Q: The target is exodeoxyribonuclease III from Rhodanobacteraceae.

Target sequence: MKIASWNVNSLKVRLPHLQQWLAEAQPDIVALQETKTVDEKFPVDEIAAMGYRAVFSGQKTYNGVAILARDEPVDAVTDIEGLDDPQRRILAATVGDIRVVNLYVVNGKALGDEKYAYKLHWLAKVRDFLAEEIARHPKLVVLGDFNICRDDRDVYDPVAWGEDIFCSPPERAALQALLDVGLHDSFRLFTEDAGLFSWWDYRQAAFRRNMGLRIDLILISDALKSVATSSIIDKAPRKWEQPSDHAPVALELNL

Starting minibinder: ISYQFFLNHMPPELLERYLDSDGDDDMELLQKMLEAINEAAGENGEEEITIDEVMMFLDEYAEEQ

A: Every structure and every change in binding described here is computed, not measured.

Q: The first mutant swaps binder methionine 55 to leucine, in helix 4, where methionine rests against target Ser10 and Val13. Tell me what that does to predicted affinity.

A: Raises it greatly, and this mutant becomes the parent. Leu55 only brushes target Asn9, Ser10, Val13 and Lys36, while binder Leu19 and Leu58 gain contact with target Tyr62. Other contacts are lost, so the gain is hard to trace. Perhaps a shorter, less flexible hydrophobic side chain seats the helix better.

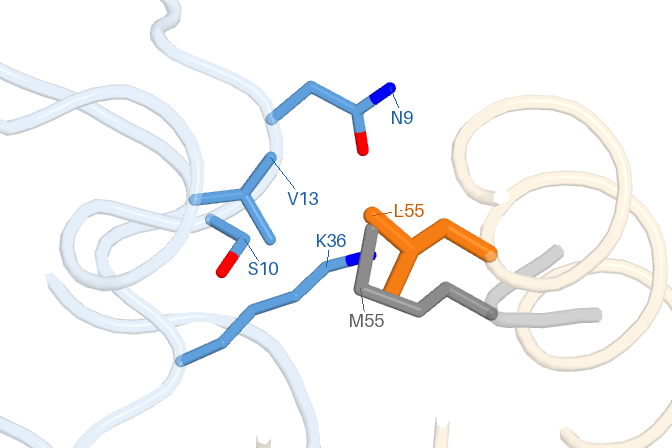
Methionine 55 to leucine by target Asn9, Ser10, Val13 and Lys36, with the old side chain gray, the new one orange and target residues blue. The close-ups each come from a single predicted structure, whose polar contacts are dashed; the text counts only contacts that most of the models share.

Q: Binder Leu58, also in helix 4, has a backbone hydrogen bond with target Tyr62. How would you describe the impact of leucine 58 to isoleucine?

A: Strongly negative, the prediction says. Ile58 just grazes target Thr61. The hydrogen bond goes, as does binder Asp59's salt bridge to target Lys36. Branching nearer the backbone may alter how the helix sits, though that need not be the whole cause.

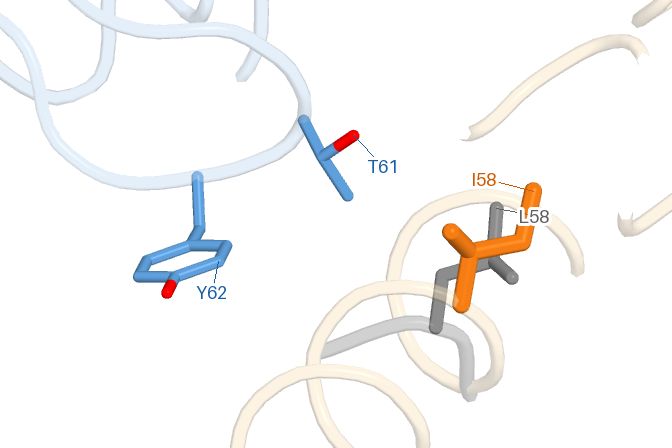
Leucine 58 to isoleucine, with target Thr61 and Tyr62.

Q: Gly23, in a binder loop, lightly touches target Lys12. Is binding enhanced by glycine 23 to glutamate?

A: No, predicted binding is greatly diminished, and no reliable pose emerges. An acid near lysine sounds attractive, but this loop may need glycine's small size or backbone freedom.

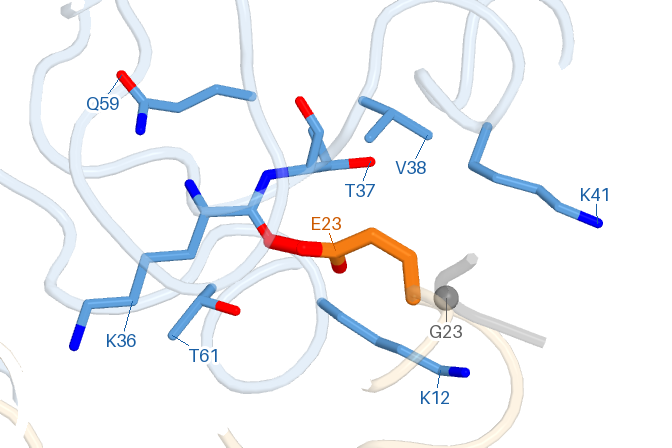
Glycine 23 to glutamate, with target residues including Lys12, Val38 and Lys41.

Q: Binder Leu55 skims target Asn9, Ser10, Val13 and Lys36. Should I expect leucine 55 to histidine to leave binding intact, or change it?

A: Expect a change, much for the worse. The complex cannot be modelled with confidence. A rigid, polar ring is probably a poor partner for target Val13.

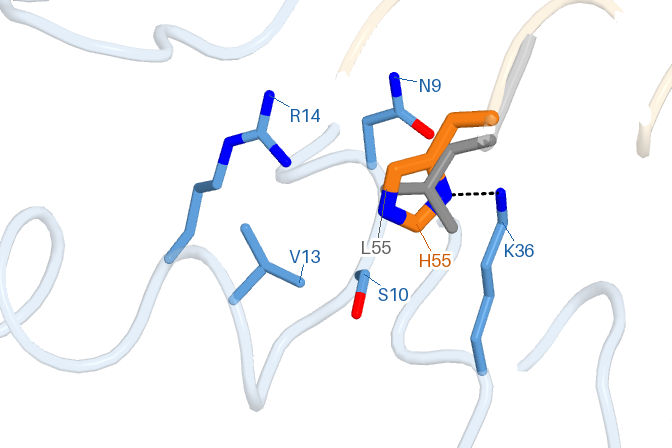
Leucine 55 to histidine, with target Asn9, Ser10, Val13, Arg14 and Lys36.

Q: This mutant combines aspartate 52 to asparagine, leucine 58 to valine and glutamate 63 to glutamine, all in helix 4. On the target, Asp52 pairs with Arg14 and lies against Tyr202 and Gln242, Leu58 bonds to Tyr62, and Glu63 brushes Asn107, Lys109 and Lys115. In which direction do they push binding?

A: Upward, by prediction, and all three enter the parent. Asn52 hydrogen-bonds to target Arg14, Tyr202 and the Pro243 backbone. Val58 grazes target Thr61, and Gln63 settles against target Tyr62. Valine is branched like isoleucine and loses the same bond, so either its smaller size helps or the other swaps compensate. This mutant alone cannot assign credit.

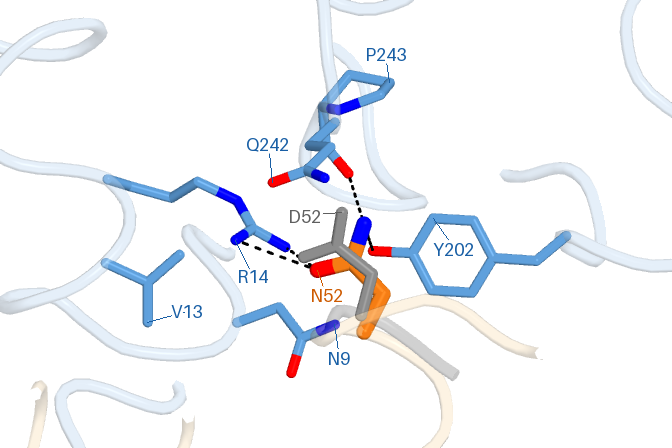
Aspartate 52 to asparagine, with target residues including Arg14, Tyr202 and Pro243.

Q: Binder Ser21, in the loop, hydrogen-bonds to target Lys60, and Glu53, in helix 4, brushes target Arg203. Tell me what serine 21 to asparagine with glutamate 53 to glycine does to affinity.

A: Lowers it, as modelled. Asn21 only skims target Lys41 and Lys60, Gly53 makes no lasting contact, and binder Tyr18 and Asp26 let go of Lys60. The disturbed bonds could be responsible, or glycine could loosen the helix.

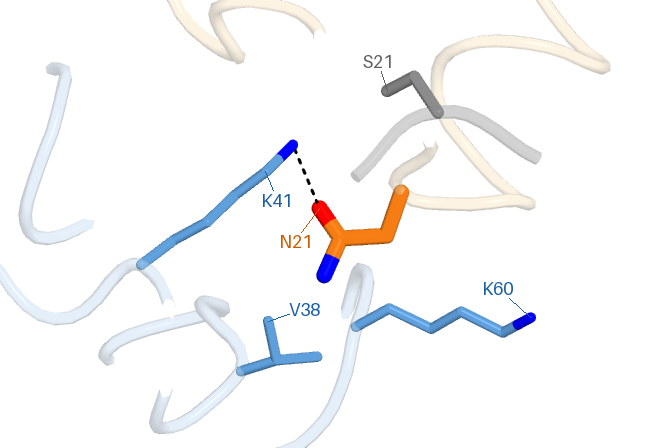
Serine 21 to asparagine, with target Val38, Lys41 and Lys60.

Q: Binder Tyr18, in helix 2, has a backbone hydrogen bond with target Lys60. How would you describe the impact of tyrosine 18 to methionine?

A: Negative, going by the prediction. Met18 has only glancing contact with target Thr61. Binder Asp20 picks up a bond to Lys60, but Asp26 loses its salt bridge there, and Asn52 its bond to target Tyr202. The ring may help hold the binder in register.

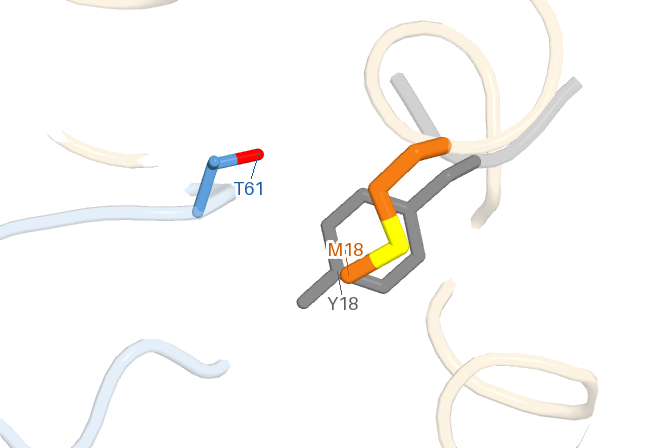
Tyrosine 18 to methionine, with target Thr61.

Q: In the binder's loop, Asp22 forms a salt bridge with target Lys41, while Ala62 in helix 4 nestles against target Thr61 and Tyr62. Is binding enhanced by aspartate 22 to leucine plus alanine 62 to leucine?

A: No, it is computed to fall steeply. The binder shifts, with Leu22 just reaching target Lys60 and Leu62 keeping alanine's partners. The missing charge, the added bulk or both could be the cause.

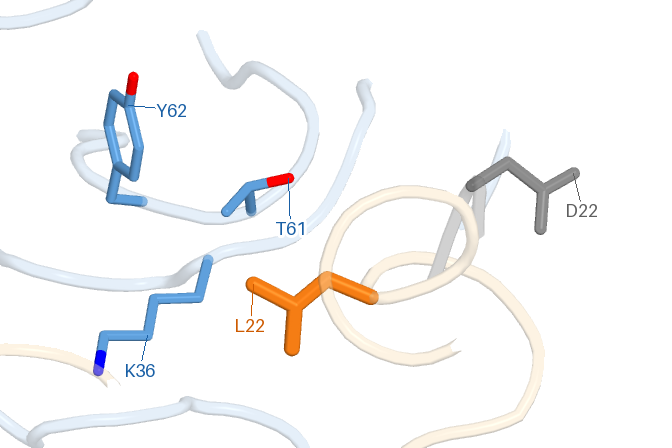
Aspartate 22 to leucine, with target Lys36, Thr61 and Tyr62 and the old binder laid onto the new pose.

Q: Next come leucine 30 to glutamate, in helix 3, valine 58 to glutamate and glutamine 63 to leucine. The old residues brush target Val13, brush Thr61 and lean on Tyr62, respectively. Should I expect binding to stay intact, or change?

A: Expect it to change for the worse. In a shifted pose, Glu30 pairs with target Lys12, Glu58 has no steady partner, and Leu63 reaches target Asn107 and Lys115. Binder Asp22 loses target Lys41. Putting charges at hydrophobic positions may cost more than the new contacts repay.

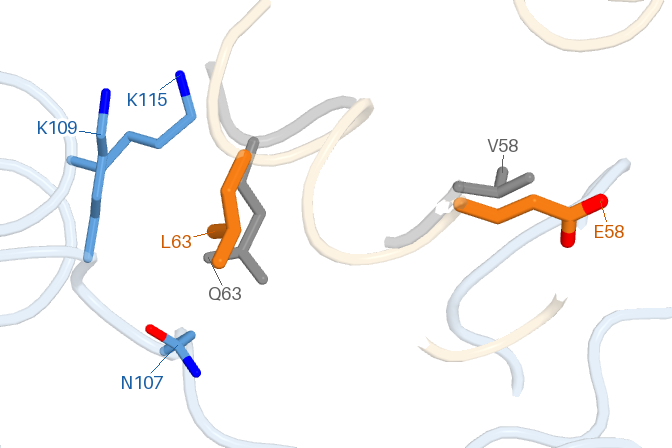
Glutamine 63 to leucine and valine 58 to glutamate, with target Asn107, Lys109 and Lys115 and the old binder laid onto the new pose.

Q: Binder Asn52 bonds to target Arg14, Tyr202 and the Pro243 backbone. In which direction does asparagine 52 to aspartate, a reversal, push binding?

A: Sharply downward in the prediction. Asp52 regains its salt bridge to Arg14 and still lies against Tyr202, but the hydrogen bonds to Tyr202 and Pro243 disappear. An amide can donate a hydrogen bond to a backbone carbonyl, which a carboxylate cannot. That likely explains why asparagine matters here.

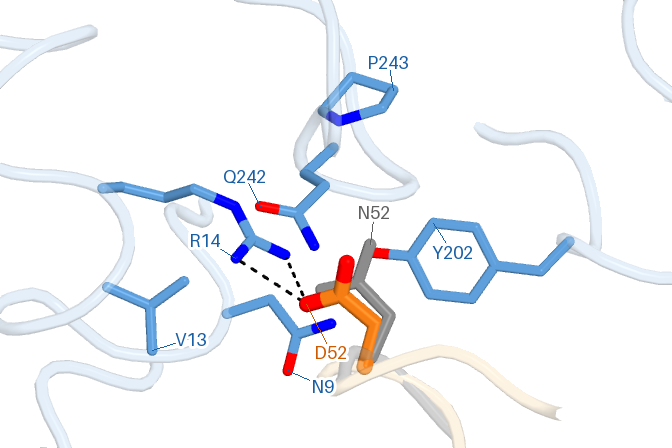
Asparagine 52 to aspartate, with target residues including Arg14, Tyr202 and Pro243.

Q: With binder Ser21 holding target Lys60, and Asn52 holding target Arg14, Tyr202 and Pro243, tell me what serine 21 to glutamine with asparagine 52 to tyrosine does to affinity.

A: Lowers it greatly, by computation, leaving no trustworthy pose. Tyrosine probably cannot reproduce asparagine's compact bonding, though Gln21 may share the blame.

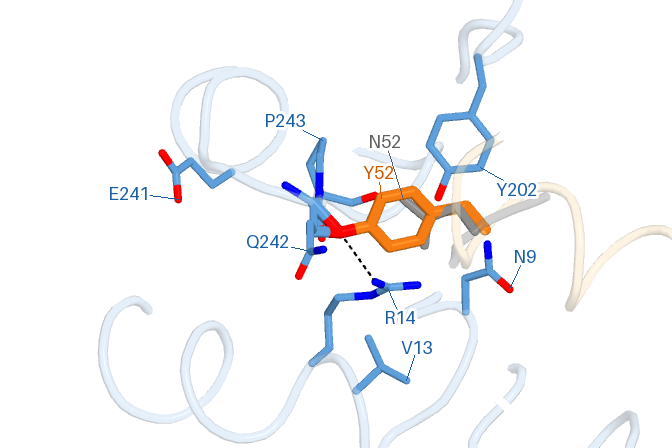
Asparagine 52 to tyrosine, with target residues including Arg14, Tyr202 and Gln242.

Q: Binder Gly23 now has a backbone hydrogen bond with target Lys12, and Gln63 rests on target Tyr62. How would you describe the impact of glycine 23 to glutamine with glutamine 63 to phenylalanine?

A: Negative, as predicted. Phe63 lies against target Lys109 and Lys115, but Gln23 merely brushes target Lys41, and binder Asp22 and Asp24 lose their salt bridges to it. A side chain at 23 may again upset the loop, although the swaps are not separated.

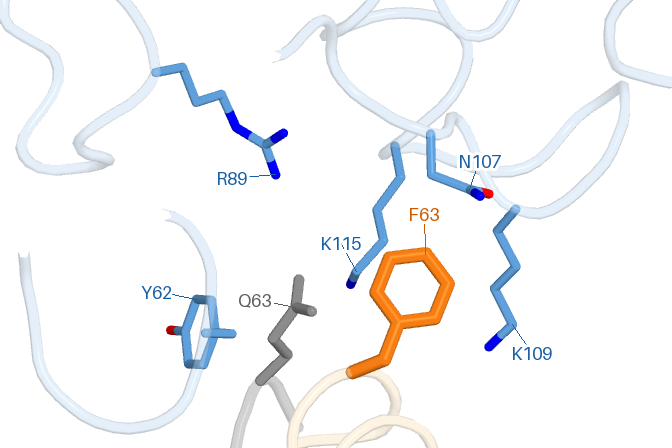
Glutamine 63 to phenylalanine, with target residues including Tyr62, Lys109 and Lys115.

Q: In helix 4, binder Met56 has no steady target contact, while Asp59 pairs with target Lys36 but sits near the like-charged target Glu34. Is binding enhanced by methionine 56 to aspartate plus aspartate 59 to serine?

A: Yes, predicted binding is enhanced, and this is the new parent. Asp56 grazes target Asn9 and Tyr202. Ser59 hydrogen-bonds to Lys36 and the target's Thr61 backbone. Keeping the lysine without repelling Glu34 is a plausible benefit, though Asp56 may contribute too.

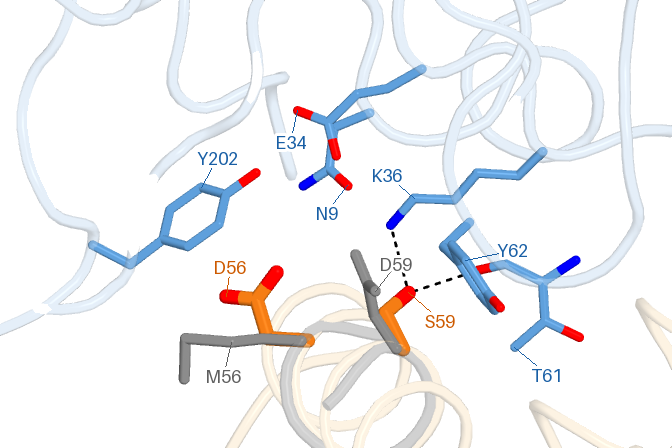
Aspartate 59 to serine and methionine 56 to aspartate, with target residues including Glu34, Lys36, Thr61 and Tyr202.

Q: Binder Glu64, near the end of helix 4, forms salt bridges with target Lys109 and Lys115. Should I expect glutamate 64 to leucine to leave binding intact, or change it?

A: Change it for the worse, the model suggests. Leu64 keeps only a light touch on Lys109. These lysines apparently favor an acidic partner.

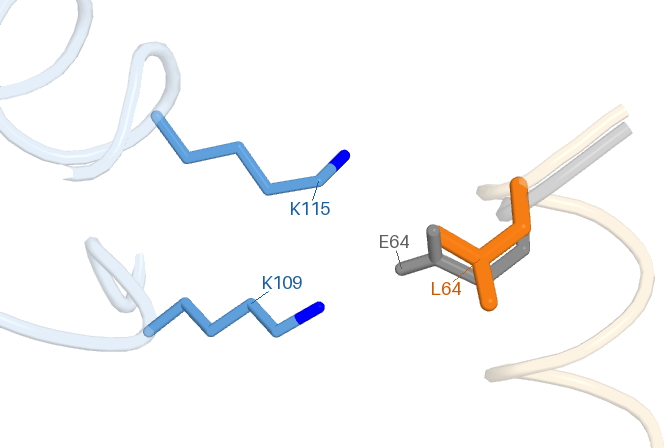
Glutamate 64 to leucine, with target Lys109 and Lys115.

Q: Take tyrosine 18 to glutamate, asparagine 52 to tyrosine and aspartate 56 to glycine. On the target, Tyr18 contacts Lys60 and Thr61, Asn52 bonds to Arg14, Tyr202 and Pro243, and Asp56 skims Asn9 and Tyr202. In which direction do they push binding?

A: Far downward, as computed. The binder moves, Glu18 finds no stable partner, and Tyr52 and Gly56 only graze the target around Tyr202 and Arg203. Losing Asn52's bonds is a likely cause, but any of the swaps could contribute.

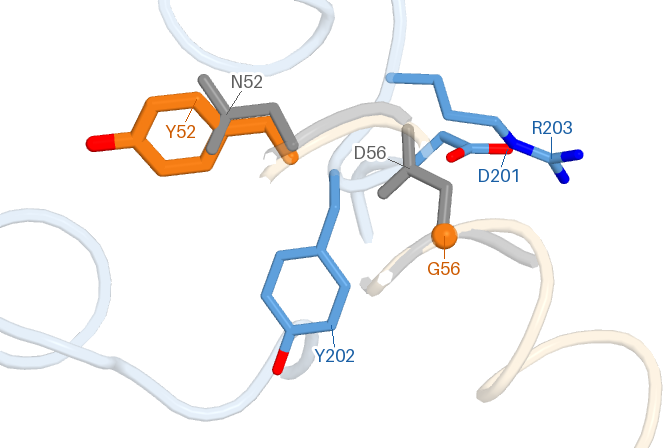
Asparagine 52 to tyrosine and aspartate 56 to glycine, with target Asp201, Tyr202 and Arg203 and the old binder laid onto the new pose.

Q: Binder Ser59 bonds to target Lys36 and the Thr61 backbone. Tell me what serine 59 to glutamate does to affinity.

A: Lowers it in the prediction. Glu59 pairs with Lys36 and leans on target Tyr62, but loses the Thr61 bond and brings negative charge back near target Glu34. As with aspartate, repulsion probably offsets the salt bridge.

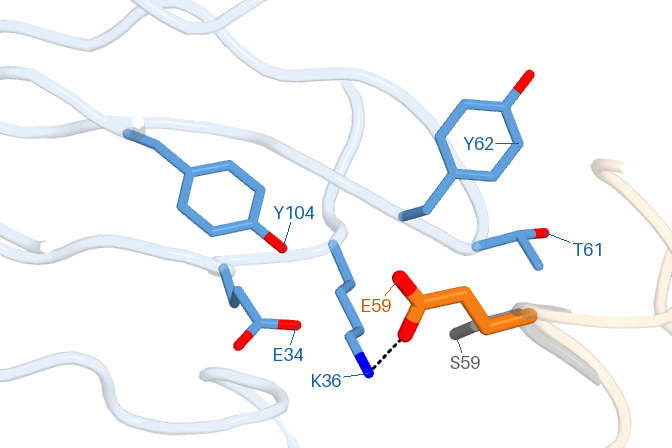
Serine 59 to glutamate, with target residues including Glu34, Lys36, Thr61 and Tyr62.

Q: Binder Asp20, in helix 2, just reaches target Lys60. How would you describe the impact of aspartate 20 to glutamate?

A: Negligible, by prediction, so the parent stays. Glu20 makes no lasting contact. The charge is preserved, and there was seemingly little to lose.

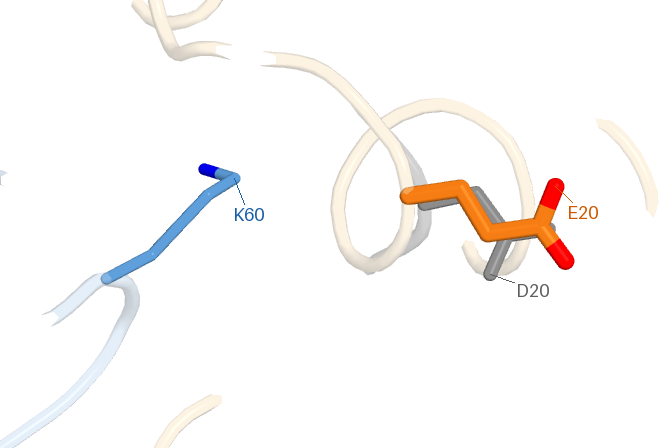
Aspartate 20 to glutamate, with target Lys60.

Q: Binder Leu19, in helix 2, brushes target Lys60 and Thr61, and Leu55 now sits against target Ser10 and Val13. Is binding enhanced by leucine 19 to valine with leucine 55 to tyrosine?

A: No, expected binding is greatly diminished, with no dependable pose. The result echoes histidine, suggesting that rings fit poorly at 55, though Val19 is not tested alone.

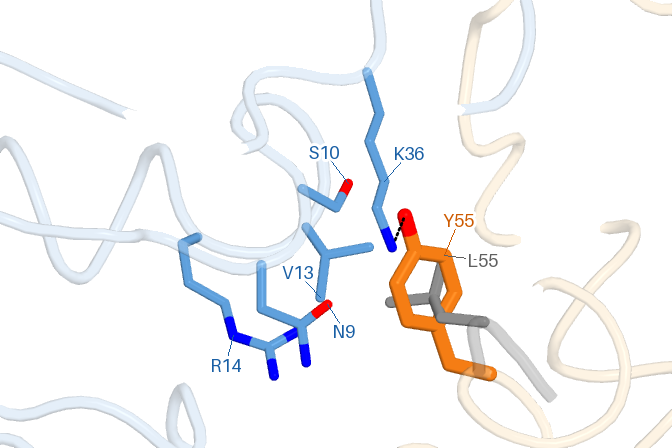
Leucine 55 to tyrosine, with target Asn9, Ser10, Val13, Arg14 and Lys36.

Q: Which design comes out best overall?

A: The parent carrying Asn52, Leu55, Asp56, Val58, Ser59 and Gln63. It is predicted to bind far better than the start, with a confidently modelled interface.

Final sequence: ISYQFFLNHMPPELLERYLDSDGDDDMELLQKMLEAINEAAGENGEEEITINEVLDFVSEYAQEQ

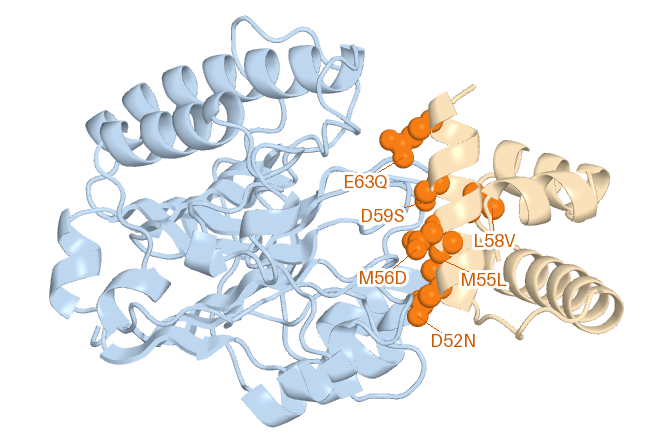
The whole final complex, with the target pale blue, the binder pale orange and side chains that differ from the start as orange spheres.

Q: What does this target want from a binder?

A: Along binder helix 4, the predictions favor an amide at 52 for target Arg14, Tyr202 and Pro243, and leucine at 55 against target Ser10 and Val13. They favor a small, neutral hydrogen-bonding residue at 59 for target Lys36 and Thr61, and an acid at 64 for target Lys109 and Lys115. Binder Val58, Ala62 and Gln63 cover target Thr61 and Tyr62, though their individual worth is less certain.

Elsewhere, they favor keeping binder Tyr18 against target Lys60 and Thr61, and Gly23 beside target Lys12. The flanking binder acids Asp22 and Asp24 pair with target Lys41, and Asp26 with Lys12.

They disfavor rings at 55, aspartate or tyrosine at 52, isoleucine at 58, larger residues at 23 and negative charge near target Glu34. Although the surface is rich in lysine and arginine, neutral hydrogen bonds at 52 and 59 are predicted to serve better than salt bridges.